# Substitutions in a nanobody against a Glycomyces sulfotransferase family protein

Target, a sulfotransferase family protein from Glycomyces: MRVFVLSTGRCGSVTFSTACGYLSNFSAGHESRYKLVGDERFAFPDEHIEVDNRLTWFLGRLAREYDGTEVLYVHLRRDPEAVAQSFLRRWGGPQKASIIRAYAHGMLQRGAEWPEERRIEVCRDYVETVNTNIEAFIARRPSMTIWLDQAADRFPLFLDRIGAEGDLEAAVGEFQTVHNASV

Starting nanobody (VHH), numbered sequentially along the chain: QVQLVESGGGLVQPGGSLRLSCAASGRSDENYFINWVRQPPGKGLEWVSGINPEGDEDVYADSVEGRFTIIRDNDKKMVYLQMTSLKTEDTAVYYCAKDKNGLRGRLLRLISEGQGTQVTVSS

All structures and effects on binding are computed rather than measured, and may be mistaken.

Trial 1. G55V in the binder is predicted to be damaging. The backbone of G55 hydrogen-bonds to target R90, whereas the valine variant cannot be placed reliably on the target. The position may need glycine's small size or backbone freedom. The starting nanobody remains the parent sequence.

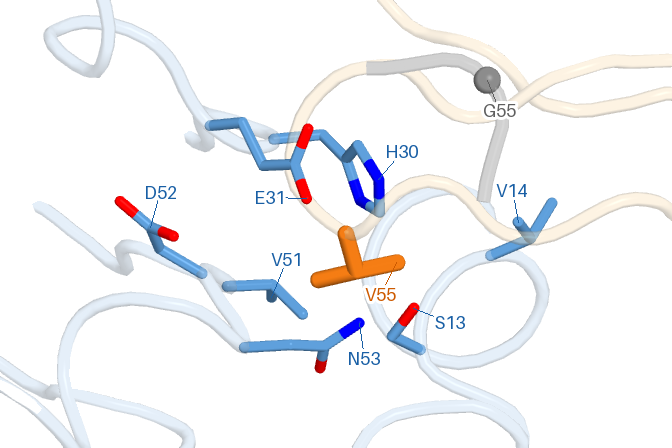
G55V overlaid on the parent pose, with the old side chain in gray, the new one in orange and target residues, including V14, H30, E31 and N53, in blue. Only one of the repeated predictions is pictured each time, with dashes for its possible hydrogen bonds; the text goes by what most predictions agree on, which may be fewer bonds.

Trial 2. G102L is predicted to be advantageous. Glycine only grazes target T18, while leucine packs against target V14 on the same helix, plausibly covering a nonpolar patch. Binder R106 also gains packing and a backbone hydrogen bond with target Y22, and a salt bridge to target D167. The substitution joins the parent sequence.

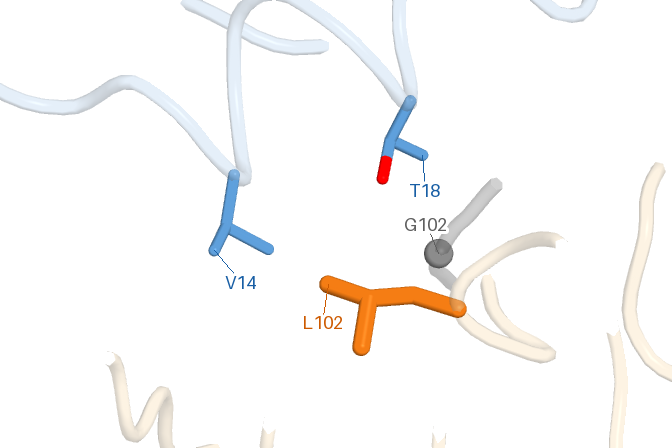
G102L with target V14 and T18.

Trial 3. For L103N, the predicted effect is damaging, and leucine stays. Neither residue contacts the target steadily, so the cost may arise indirectly, through loop shape. Binder L102 gains packing against target T18, but binder N31, P53 and E54 lose contacts with target S32, Y34 and R54, respectively.

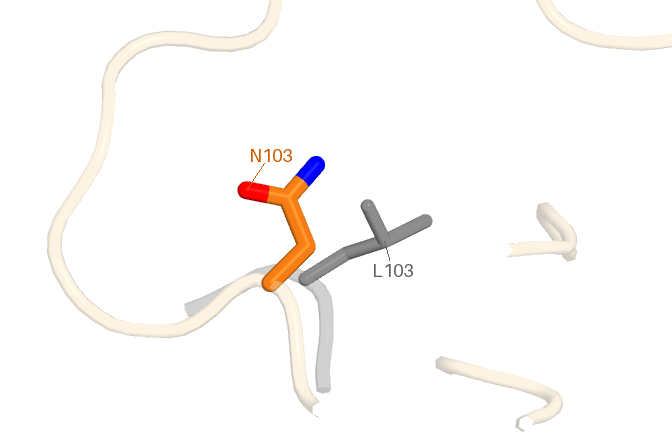
L103N, with no target residue near enough to draw.

Trial 4. Together, D56P, G105Y, R106Y and L108E are predicted to be severely damaging and are discarded. In the parent sequence, D56 makes a backbone hydrogen bond to target R10 and a salt bridge to target R54, while R106 engages target Y22, D167 and A170. Binder G105 and L108 make only glancing contact. The variant has no reliable pose. Disrupting two separate attachment points could explain this, but no single substitution can be blamed.

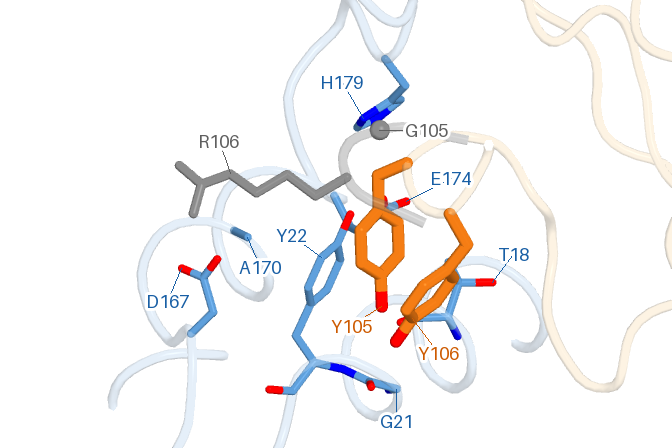
R106Y and G105Y overlaid on the parent pose, near target T18, Y22, D167 and E174.

Trial 5. D58G is predicted to be damaging, so aspartate is retained. Its carboxylate forms salt bridges with target R10 and R90, whereas glycine merely brushes target A181. A new salt bridge between binder D75 and target K96 apparently does not make up for removing an acid from this pair of arginines.

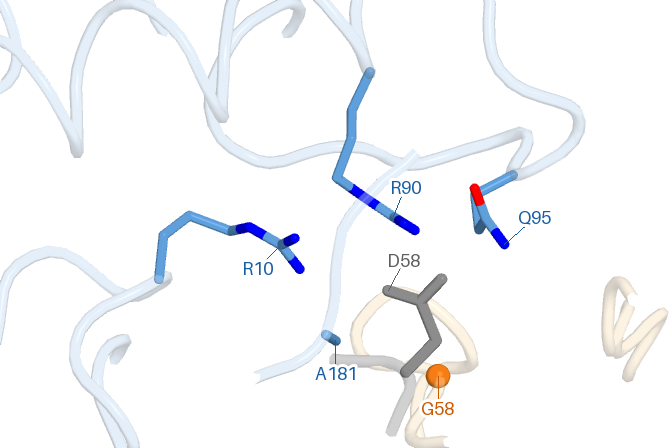
D58G with target R10, R90, Q95 and A181.

Trial 6. The prediction for F33E is damaging, and the parent sequence stands. Phenylalanine packs against target V14 and H30. Glutamate still lies against H30 and hydrogen-bonds to it and to target S17, but gives up V14. Nonpolar coverage seems to be worth more here than added hydrogen bonds.

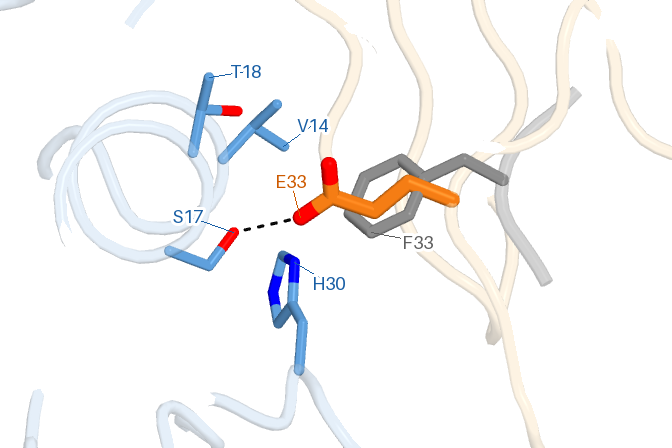
F33E with target V14, S17, T18 and H30.

Trial 7. The combination of D29F, N52S, L102G and R109S is predicted to be damaging and is not kept. Binder position 29 loses a backbone hydrogen bond to target K35, position 52 loses its hydrogen bond and packing with target H30, and position 102 no longer covers target V14. Position 109 has no steady contact either way. Reversing the gain of trial 2 is a likely contributor, although the effects are not separated here.

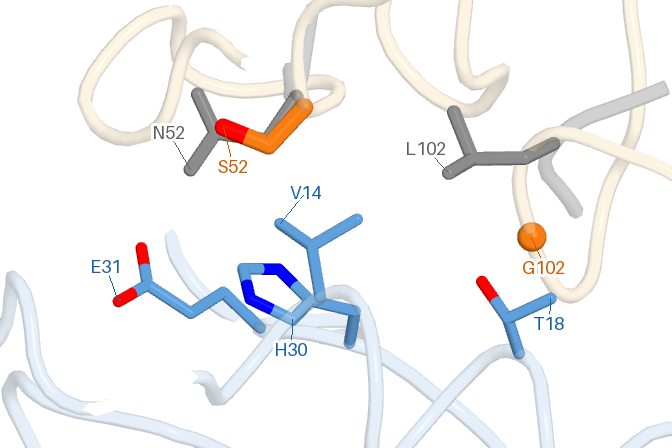
N52S and L102G with target V14, T18, H30 and E31.

Trial 8. S28P is predicted to be tolerated, with essentially no change. Serine only skims target K35 and proline makes no lasting contact, so little appears to be at stake. The parent sequence keeps serine.

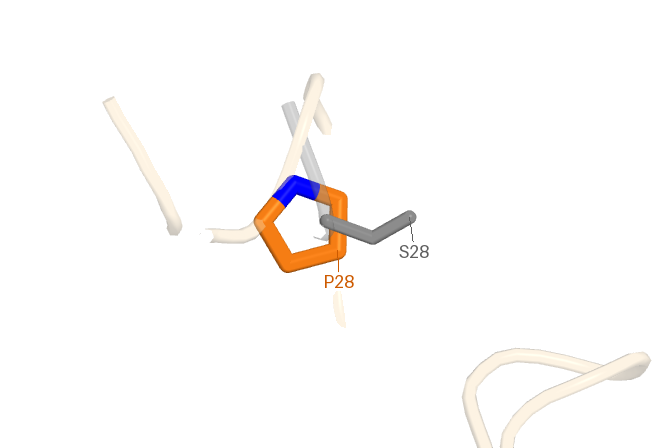
S28P, with the parent binder overlaid on the new pose and no target residue near enough to draw.

Trial 9. N101L is predicted to be advantageous and is carried forward. Asparagine scarcely reaches target S17 and G21, while leucine rests against target S17 and A28, whose small side chains probably leave room for a nonpolar group. Elsewhere, binder D73 gains a salt bridge to target K96, the backbone hydrogen bond of binder D56 moves from target R10 to R90, and binder N52 loses its hold on target H30.

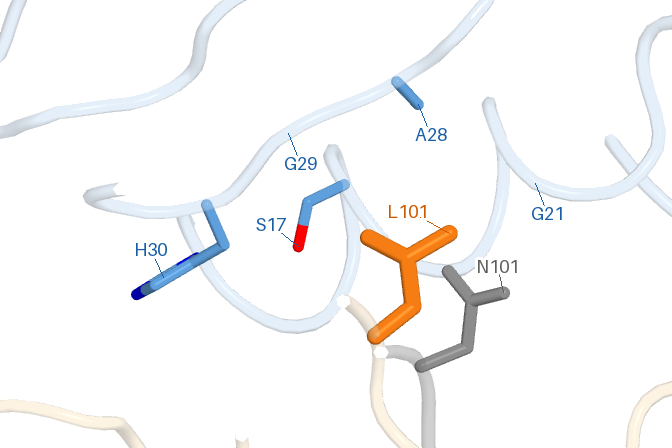
N101L with target S17, G21, A28 and H30.

Trial 10. F33N is predicted to be severely damaging, and phenylalanine stays. Asparagine hydrogen-bonds to target S17 and H30, but the ring's packing against target V14 and H30 disappears. Binder R106 also loses its backbone hydrogen bond to target Y22. Both polar replacements at position 33 thus suggest that hydrogen bonds are a poor exchange for aromatic packing.

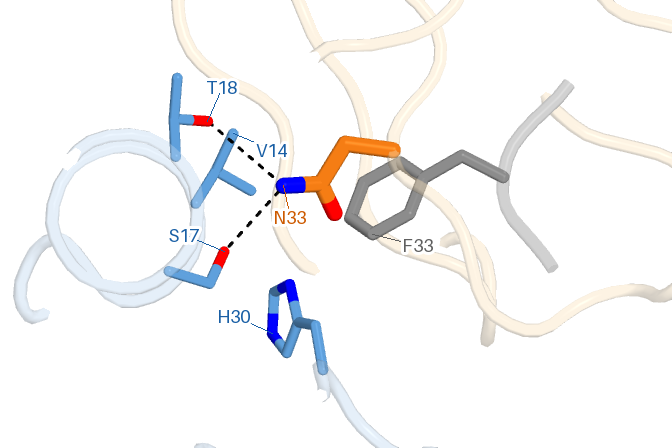
F33N with target V14, S17, T18 and H30.

Trial 11. As a group, D29F, N31E, N52S and E54S are predicted to be advantageous, and all four enter the parent sequence. Binder S54 gives up a salt bridge to target R54 but adds a hydrogen bond to target E31, keeping the backbone bond to that residue and the packing against target Y34. Binder S52 preserves asparagine's hydrogen bond to target E31. Binder position 31 loses its contacts, position 29 has no steady ones before or after, and binder E30 gains contacts with target Y34 and K35. Replacing an acid beside target E31 with a hydroxyl may relieve repulsion, but the credit belongs to the set.

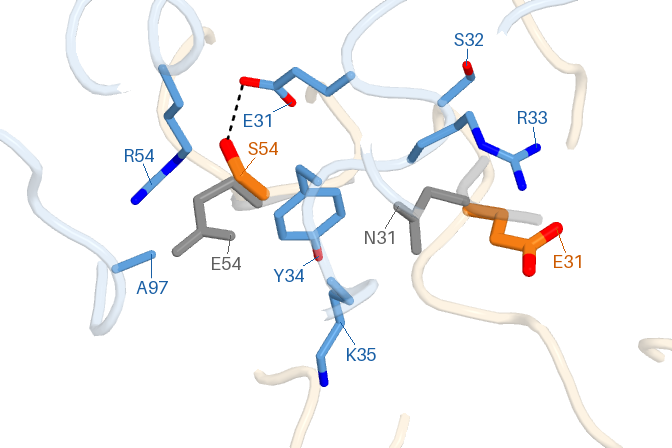
E54S and N31E with target E31, Y34, K35 and R54.

Trial 12. Combining E30D, E31D, L101S and L107V is predicted to be severely damaging, and none is kept. Both aspartates form salt bridges with target K35. However, binder S101 lies against target T18 instead of S17 and A28, and binder V107 loses leucine's packing with target Y22. Given trial 9, removal of L101 is a plausible cause, though it is not isolated.

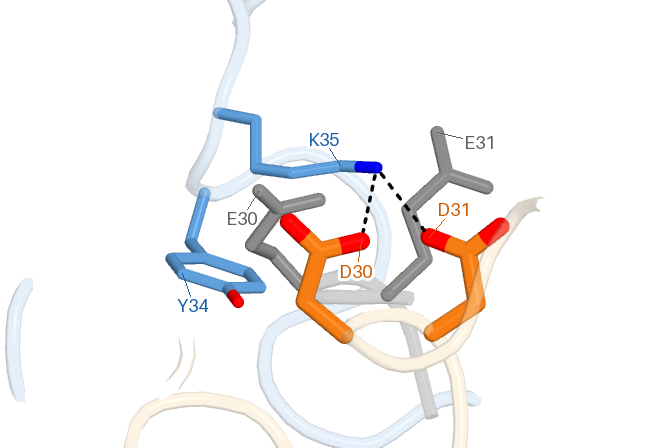
E30D and E31D with target Y34 and K35.

Trial 13. L110S is predicted to be tolerated, without appreciable gain or loss. Neither side chain engages the target steadily, which fits the neutral result. The parent sequence is unchanged.

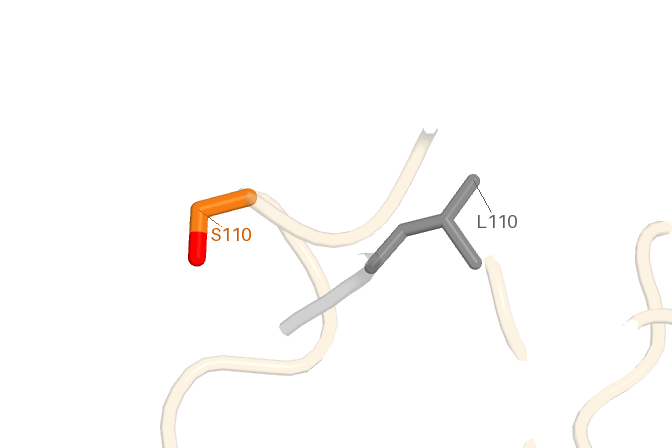
L110S, with the parent binder overlaid on the new pose and no target residue near enough to draw.

Trial 14. On its own, L107V is predicted to be tolerated, with no clear change, and is not adopted. Packing against target Y22 is lost, as are the links from binder S52 to target E31 and from binder R106 to target D167. The same losses occur in trial 12, so the damage there probably involves the other substitutions.

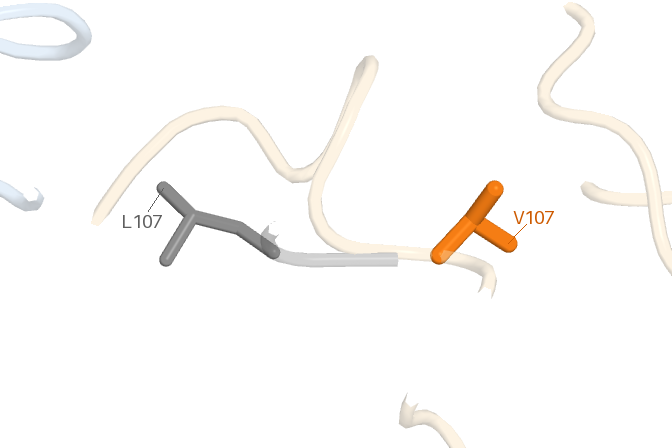
L107V, with the parent binder overlaid on the new pose and no target residue near enough to draw.

Trial 15. L107G is likewise predicted to be tolerated, leaving the design about level. Removing the side chain again costs the packing against target Y22 and the salt bridge from binder R106 to target D167, suggesting that both are dispensable. Leucine remains in the parent sequence.

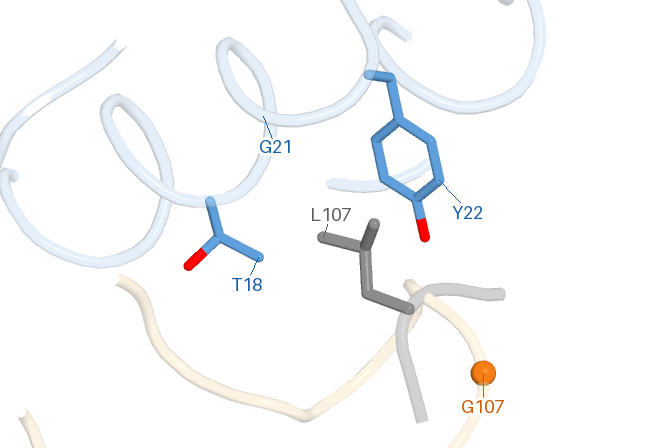
L107G with target T18, G21 and Y22.

Trial 16. The set S54R, D56P, K100T and R106S is predicted to be severely damaging and is dropped. In the parent sequence, S54 hydrogen-bonds to target E31, D56 engages target R10, R54 and R90, R106 holds target Y22 and D167, and K100 only grazes target H30. No dependable pose emerges for the variant. As in trial 4, proline may distort the backbone at position 56, but both trials also replace R106 and other residues, leaving the cause unresolved.

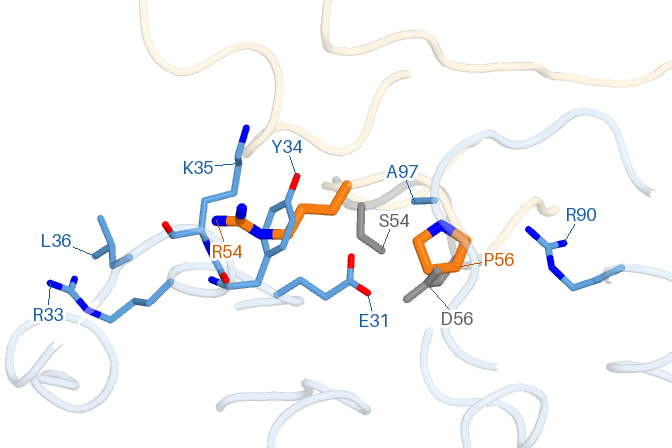
D56P and S54R overlaid on the parent pose, near target E31, Y34, K35 and R90.

The best design is that of trial 11, which carries D29F, N31E, N52S, E54S, N101L and G102L. It is predicted to be far better than the starting nanobody, and its interface is modelled with confidence.

Final sequence: QVQLVESGGGLVQPGGSLRLSCAASGRSFEEYFINWVRQPPGKGLEWVSGISPSGDEDVYADSVEGRFTIIRDNDKKMVYLQMTSLKTEDTAVYYCAKDKLLLRGRLLRLISEGQGTQVTVSS

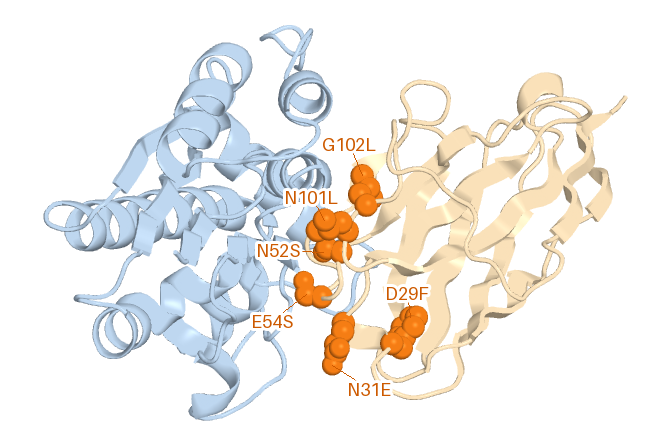
The final complex, with the target in pale blue, the binder in pale orange and the side chains that differ from the start as orange spheres.

The predictions most clearly favor nonpolar coverage of target V14, S17, A28 and H30. Binder F33, L101 and L102 supply it: each leucine is advantageous as a single substitution, and polar replacements for the phenylalanine are damaging despite their hydrogen bonds. Leucine is also preferred to asparagine at binder position 103, for reasons that direct contacts do not explain.

Along binder positions 52 to 58, the favored pattern complements the target's charges. Small hydroxyl side chains at 52 and 54 face target E31, although their support comes from a combined change. Glycine sits at 55, and acids at 56, 57 and 58 pair with target R54, R10 and R90. Of these acids, only D58 is tested alone.

Binder positions 28, 107 and 110 accept the replacements tried. The predictions disfavor valine at 55, loss of the acid at 58, and combinations that place proline at 56 while removing R106. They also argue against trading the central nonpolar packing for extra hydrogen bonds or salt bridges.